# Reading a minibinder's interface with myosin light polypeptide 6-like

The target is myosin light polypeptide 6-like, from Amniota: MCDFTEDQMAEFKEAFQLFDRTGDGKILYSQCGDVMRALGQNPTKAEVLKVLGNPRSDEMNVKVLGFEHFLPVLQTVAKNKNQGTCEDYAEGLRVFDKEGNGTVMGAEICHVLVTLGEKMTEEEVEMLVAGHEDSNGCINYEELVRMVPNG

The starting binder is a 76-residue minibinder: SSDVEDLEDSILLLVLILILILNSKGKISKKKVKKLYDSIKEKSEEVKDEIDEDKVEKALNIAKFIYDFVIDKINQ

A model of the two together, with the target as the first chain:
């Protein structure tokens, strides 16, 4: 059962309507993932295809779905995230680790933090990295990922 | 080549910063956390056509999940 509030459903409908090019209350299957992403979900292409019933590629720009059918699809994608594990997260981040060693330099973290538009103070930066750096100034992000709740 | 690598490194580092904030007892303002998350989304859009889009979406899934926990923690 969908547990979205009336305010959430209004927000979802507004986003859905931005992708409804013809104004007929429907979007293409190929747009479904983009609407979900506009609503803060980040499904992979494979996940989108699965929740749409594994349509053929030639159907993606032909078949359409209405908002009432989009809501259960969105809810399924949202619920699948709550079942992730820390090892799934570590694997997801590892693809960005070119060195493949499971660590980053604390100095790299500090550099990024001081370049944000809402700059962090040196005190804030030190507090964030304190206790996570080894004697070489490296942070083991695979251990950090284990601190993320599973649900 | 090097531009894509710099964007990939930035995405990894920004997601790790969210994890550090989650573990830090919540002294970081909501405004700074939201800006960090927006940066992840912006850099992910810049790189999505250059690398495997499914890899980018996995990183965004991780970032959104952690972001929601950080915001919930700050609201407490």
């Amino acid at each position: 059962m969908c547990d979205f509030t009336e305010d959430q459903m209004a927000e979802f409908k507004e986003a859905f309507q931005l992708f409804d090019r013809t104004g007929d209350g429907k979007i293409l299957y190929s747009q479904c993932g983009d609407v979900m992403r506009a609503l803060g979900q980040n499904p992979t292409k494979a996940e989108v295809l699965k929740v749409l019933g594994n349509p053929r590629s030639d159907e993606m720009n032909v078949k359409v779905l209405g908002f009432e059918h989009f809501l259960p699809v969105l809810q399924t994608v949202a619920k699948n995230k709550n079942q992730g594990t820390c090892e799934d997260y570590a694997e997801g981040l590892r693809v960005f680790d070119k060195e493949g060693n499971g660590t980053v330099m604390g100095a790299e973290i500090c550099h990024v933090l001081v370049t944000l538009g809402e700059k962090m103070t040196e005190e804030e930066v030190e507090m964030l990295v304190a206790g996570h750096e080894d004697s070489n100034g490296c942070i083991n992000y695979e251990e950090l990922v284990r601190m993320v709740p599973n649900g | 080549s090097s531009d894509v690598e710099d964007l990939e490194d930035s995405i990894l580092l920004l997601v790790l910063i969210l994890i550090l904030i989650l573990n830090s007892k919540g002294k970081i303002s909501k405004k700074k956390v939201k800006k960090l998350y927006d940066s992840i989304k912006e850099k992910s859009e810049e790189v999505k056509d250059e690398i495997d889009e499914d890899k980018v979406e996995k990183a965004l899934n991780i970032a959104k999940f952690i972001y929601d926990f950080v915001i919930d923690k700050i609201n407490q």

The site includes a largely nonpolar surface formed by target residues such as L93, F96, V104, I109, V112, L128, Y141 and L144, with charged residues such as R37, K98, E108 and E118 around it. The binder's first and third helices cover most of it, and the second meets the region near target E118.

All structures here are computed, so every effect on binding is a prediction rather than a measurement. Mutations are always in the binder. Each variant is built on and compared with the reference, the best design up to that point.

## 1. L20V, K27Q, K32R and K64L

Binder L20, in helix 1, rests against target L128, H132 and L144, while loop residue K27 grazes target E124 and M127. K32, in helix 2, touches target E118, hydrogen-bonds to the K119 backbone and forms a salt bridge with E124. K64, in helix 3, meets target G40. How does a variant with L20V, K27Q, K32R and K64L compare with the reference?

Result: It falls far short in predicted affinity and is dropped. The model cannot place it reliably on the target. Valine's shorter reach may weaken nonpolar packing, but no one mutation can be blamed.

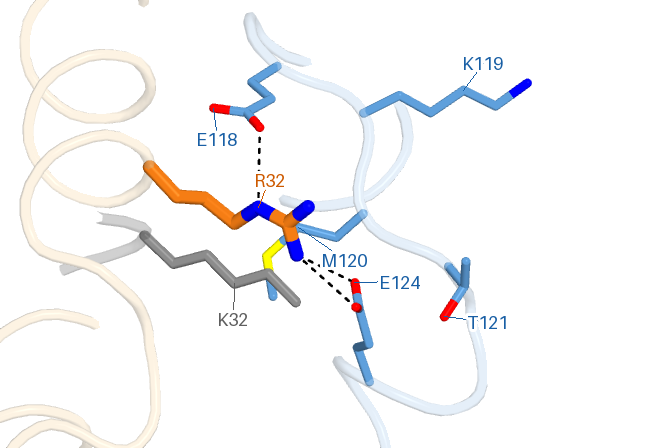
K32R beside target E118, K119 and E124, with the old side chain in gray, the new one in orange and target residues in blue. Each close-up shows one of several predicted models, with close polar atoms joined by dashes; the text follows the consensus of the predictions, so the two can differ.

## 2. I11L

Binder I11, in helix 1, lies against target F96. Describe the change in predicted affinity resulting from I11L.

Result: Predicted affinity holds about steady, and the reference stays. L11 has no consistent target contact, and binder E57 loses touch with target T44. The contact between position 11 and F96 seems to contribute little.

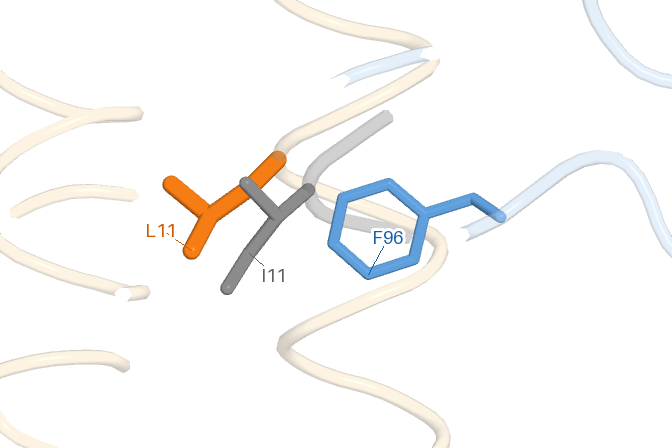
I11L beside target F96.

## 3. F65M

Binder F65, in helix 3, contacts target Y89, V148 and P149. Would you expect F65M to loosen the binder's hold?

Result: No, the predicted hold is essentially unchanged, so the reference stands. M65 keeps only the Y89 contact, while binder F69 picks up target V148. That neighbor may compensate for the missing ring.

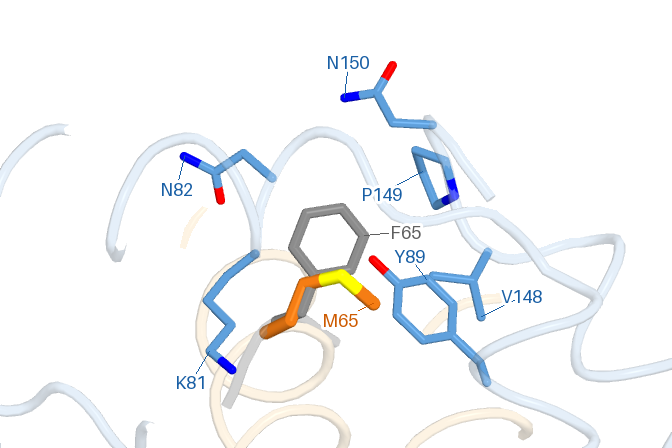
F65M with target Y89, V148 and P149.

## 4. L13A, L20Y, E53W and D54Q

In helix 1, binder L13 touches target V104, E108, I109 and V112, and L20 touches target L128, H132 and L144. In helix 3, E53 forms a salt bridge with target K45, and D54 hydrogen-bonds to that lysine's backbone. How do L13A, L20Y, E53W and D54Q together change affinity?

Result: They probably lower it, by the model's estimate, and are discarded. No dependable binding arrangement emerges. Trimming one leucine, enlarging another and removing the acids near K45 could each be costly, and this variant cannot separate them.

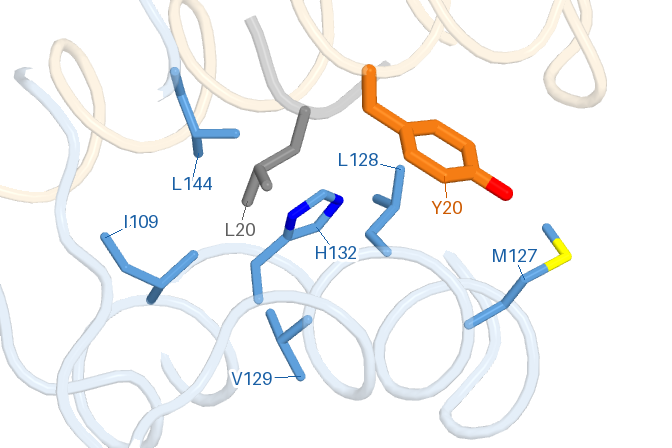
L20Y among target I109, L128, H132 and L144.

## 5. L20K

Binder L20 nestles against target L128, H132 and L144. How does the L20K variant compare with the reference in predicted affinity?

Result: It falls far short and is rejected. Its position on the target is uncertain, but this time the loss belongs to one mutation. Lysine likely brings a charge into a mostly nonpolar pocket, where little can repay the cost of shedding water.

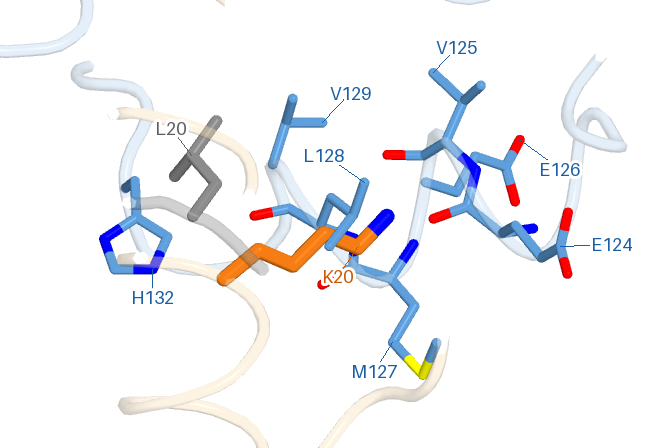
L20K, laid onto the earlier design's pose, near target M127, L128, V129 and H132.

## 6. E57D

Binder E57, in helix 3, contacts target T44 and forms a salt bridge with R37. Describe the change in predicted affinity resulting from E57D.

Result: It barely moves, and E57 is retained. D57 keeps the bridge and touches target P43 and T44, while binder L13 loses target I109. Either acid appears long enough to serve R37.

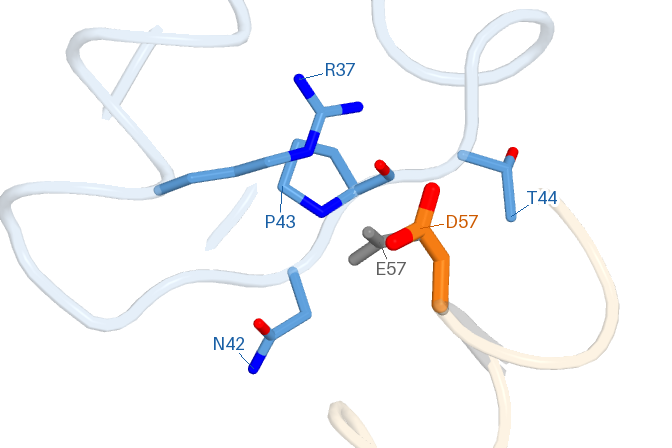
E57D with target R37, P43 and T44.

## 7. K35R

Binder K35, in helix 2, only brushes target G117 and E118. Would you expect K35R to loosen the hold?

Result: No, the modeled hold is much the same, and the reference stays. R35 merely grazes target G117. Exchanging one positive side chain for another at the fringe presumably changes little.

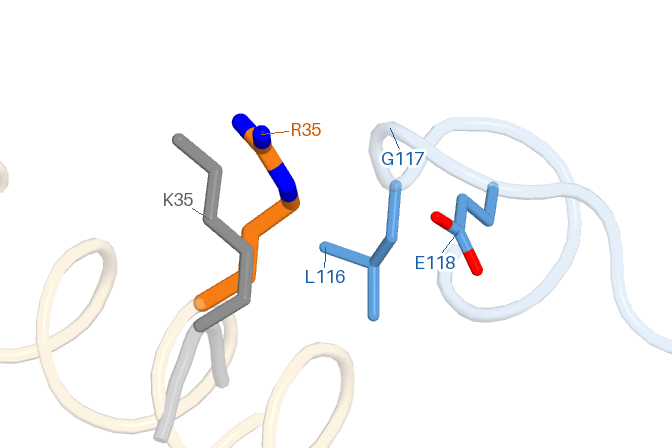
K35R near target L116, G117 and E118.

## 8. E5A

Binder E5, early in helix 1, leans against target K98. How does E5A change affinity?

Result: It probably leaves predicted affinity unchanged and is not adopted. A5 still touches K98, suggesting that the acid is dispensable. Elsewhere, binder K64 comes close to the similarly charged target K81, with no evident net penalty.

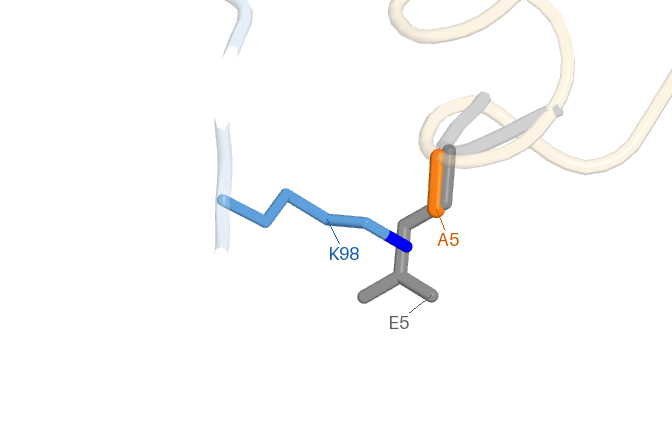
E5A beside target K98.

## 9. K32N

Binder K32 touches target E118, hydrogen-bonds to the K119 backbone and pairs with the charge of E124. How does the K32N variant compare with the reference?

Result: It falls short in predicted affinity, so K32 stays. The model finds no trustworthy placement. Short, neutral asparagine cannot form the salt bridge and may not reach the backbone. The earlier variant containing K32R kept the charge and also failed, but its other mutations leave arginine's effect unknown.

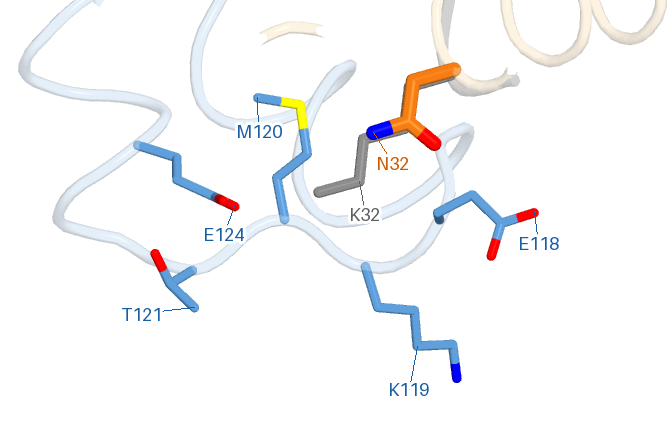
K32N with target E118, K119 and E124.

## 10. L20W

Binder L20 occupies the space by target L128, H132 and L144. Describe the change in predicted affinity resulting from L20W.

Result: Predicted affinity falls, and the variant is set aside without a reliable model of the bound state. Tryptophan is largely nonpolar, so its bulky, rigid rings are the likelier problem. Together with L20K, this suggests that both shape and polarity matter here.

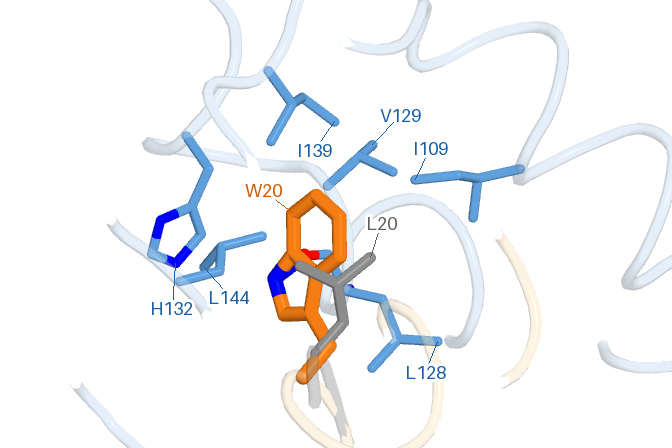
L20W among target I109, L128, H132, I139 and L144.

## 11. E8L, L20A, S39F and K64R

Binder E8, in helix 1, touches target F96 and forms a salt bridge with K98. L20 meets target L128, H132 and L144, S39 in helix 2 skims target L116, and K64 meets target G40. Would you expect E8L, L20A, S39F and K64R to loosen the hold?

Result: Yes, the predicted hold loosens, and the reference stands. How the variant would sit is unclear. Alanine could leave a cavity at position 20, consistent with that position's sensitivity, though the other mutations may contribute.

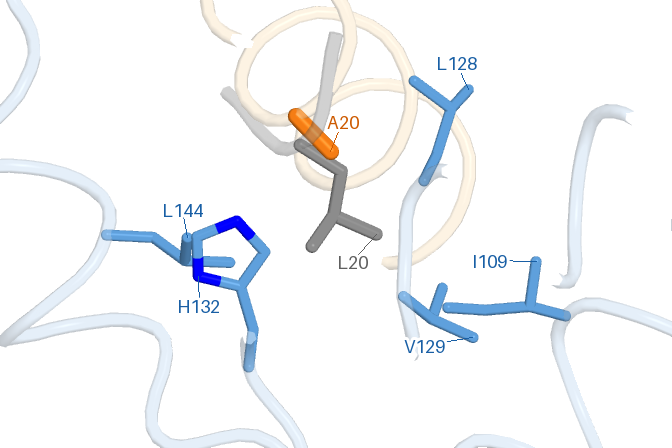
L20A with target I109, L128, H132 and L144.

## 12. L13I

Binder L13 lies against target V104, E108, I109 and V112. How does L13I change affinity?

Result: The model suggests little or no change, so L13 remains. I13 gives up V104 but keeps the other contacts, and binder L20 gains target I109. This patch seems to accept either branching pattern at the same size.

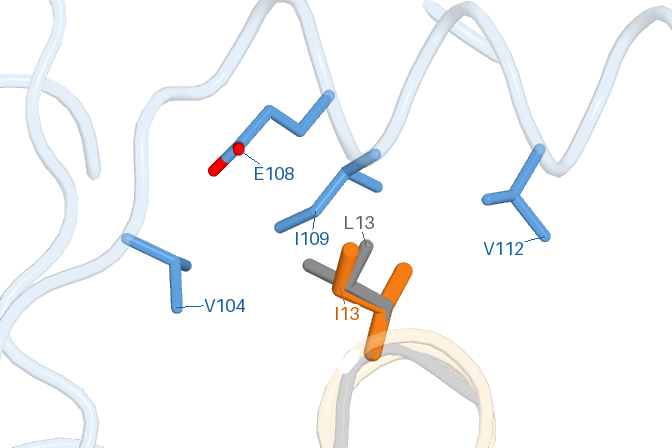
L13I with target V104, E108, I109 and V112.

## 13. D9A, S24T, K64R and F69L

Binder D9, in helix 1, grazes target F96 and K98, and loop residue S24 grazes target M127 and L128. In helix 3, K64 touches target G40 and F69 touches target P149. How does a variant with D9A, S24T, K64R and F69L compare with the reference?

Result: It matches the reference closely in predicted affinity and is not kept. A9 brushes F96, T24 settles against L128, and R64 and L69 preserve the G40 and P149 contacts. These positions look tolerant, although opposing effects could cancel.

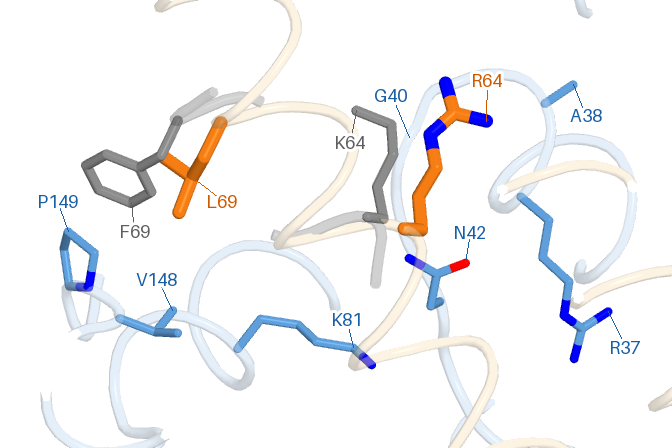
K64R and F69L with target G40, K81, V148 and P149.

## 14. L16I

Binder L16, in helix 1, rests on target V104 and Y141. Describe the change in predicted affinity resulting from L16I.

Result: Predicted affinity rises, and this variant becomes the reference. I16 keeps those contacts and adds target I109. Binder L12 also gains target Y141, while E57 loses target T44. Isoleucine branches closer to the backbone, which may fit this nonpolar surface more snugly.

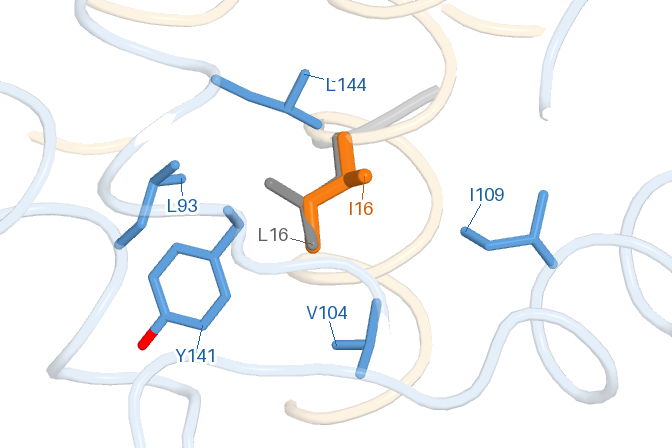
L16I among target L93, V104, I109, Y141 and L144.

## 15. E8M

In the current reference, binder E8 touches target F96 but has no salt bridge with K98. Would you expect E8M to loosen the hold?

Result: No, the computed hold is about the same, and the reference is unchanged. M8 also lies against F96. The side chain's nonpolar stretch may be all this contact needs.

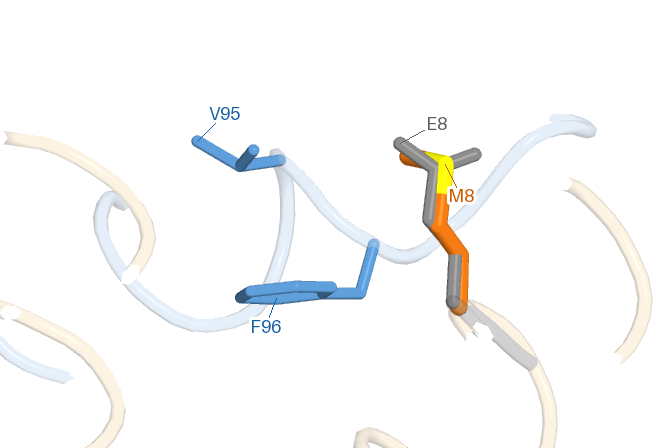
E8M beside target V95 and F96.

## 16. D9R

Binder D9 makes only glancing contact with target F96 and K98. How does D9R change affinity?

Result: It probably raises predicted affinity, and R9 joins I16 in the new reference. R9 forms a salt bridge with target E108. Elsewhere, binder L22, I28 and E53 gain target P149, L128 and K45 respectively, while binder I51 loses target F96. Arginine's length and charge plausibly explain the gain, since the earlier variant containing D9A removed the acid without a net benefit.

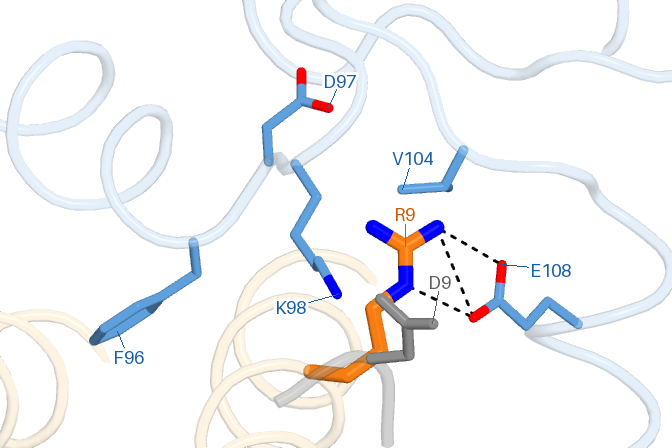
D9R with target F96, D97, K98 and E108.

## 17. E8M, G26L, K35R and F65N

Binder E8 touches target F96, and loop residue G26 skims target M127. In this reference, K35 contacts target G117 and E118, and F65 contacts target N82, Y89 and V148. How does a variant with E8M, G26L, K35R and F65N compare with the reference?

Result: It outperforms the reference in predicted affinity, and all four mutations are carried forward. M8 stays on F96, L26 lies across target E124, M127 and L128, and R35 forms a salt bridge with E118. N65 hydrogen-bonds to Y89 and the backbone of target K81.

Binder R9 adds a salt bridge with target D97, and binder L20 and I51 regain target L128 and F96. Binder L13, L22 and I28 lose target I109, P149 and E124 respectively. E8M and K35R were each neutral on earlier references, which hints at the added loop packing or hydrogen bonds, but neither G26L nor F65N is tested alone.

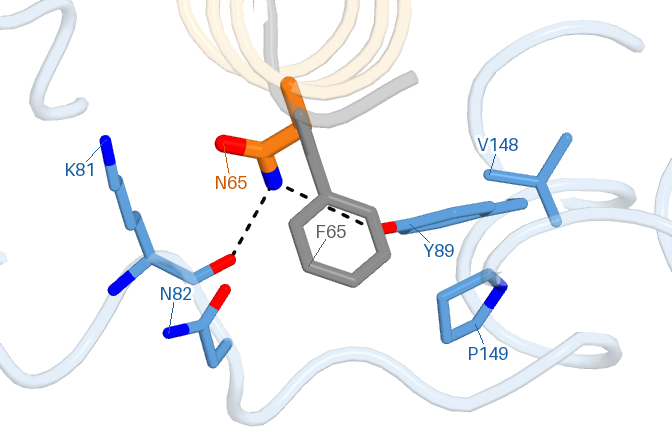
F65N with target K81, N82, Y89 and V148.

## 18. E5N

Binder E5 now touches target K98 and forms a salt bridge with it. Describe the change in predicted affinity resulting from E5N.

Result: Predicted affinity stays about level, and E5 is kept. N5 touches K98 without the bridge. As with E5A, the charge seems to matter little, perhaps because water weakens ion pairs at the edge of an interface.

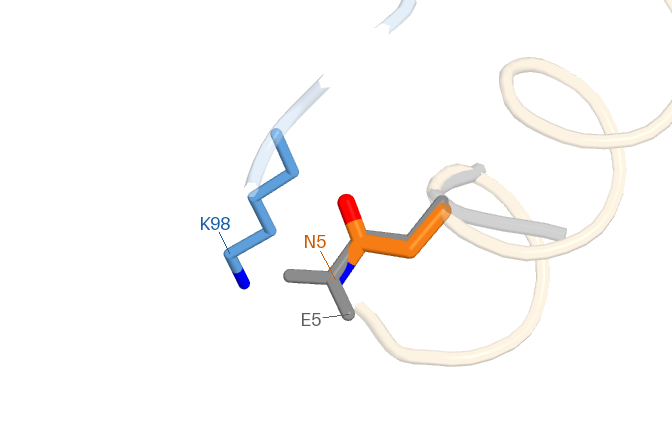
E5N beside target K98.

## What the predictions favor

The best design is variant 17, which carries E8M, D9R, L16I, G26L, K35R and F65N: SSDVEDLMRSILLLVIILILILNSKLKISKKKVKRLYDSIKEKSEEVKDEIDEDKVEKALNIAKNIYDFVIDKINQ

Its predicted binding is far better than that of the starting design, and its interface is modeled with confidence.

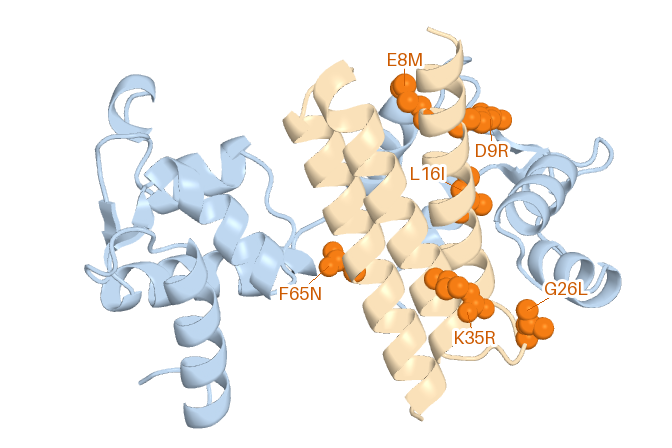
The final complex, with the target in pale blue, the binder in pale orange and side chains that differ from the start as orange spheres.

The predictions favor a nonpolar face on helix 1, with binder L12, L13, I16, I17, I19 and L20 covering the target from L93 and F96 to L128 and V148. Isoleucine is preferred to leucine at 16, beside target V104 and Y141, while either serves at 13. Helix 3 adds binder I62, I66 and F69 near target Y89, V148 and P149.

Around this core, the models favor arginine at binder position 9, facing target D97 and E108, and either acid at 57, facing target R37. Leucine at 26, arginine at 35 and asparagine at 65 are supported as a group with M8. Positions 5, 8 and 11 tolerate the single substitutions tried.

The predictions argue against asparagine at binder position 32, although K32's starting contacts do not persist in the final model. Above all, they favor keeping leucine at 20, against target L128, H132 and L144. Charged lysine and bulky tryptophan each weaken predicted binding on their own, and every combination that replaces this leucine also fares worse.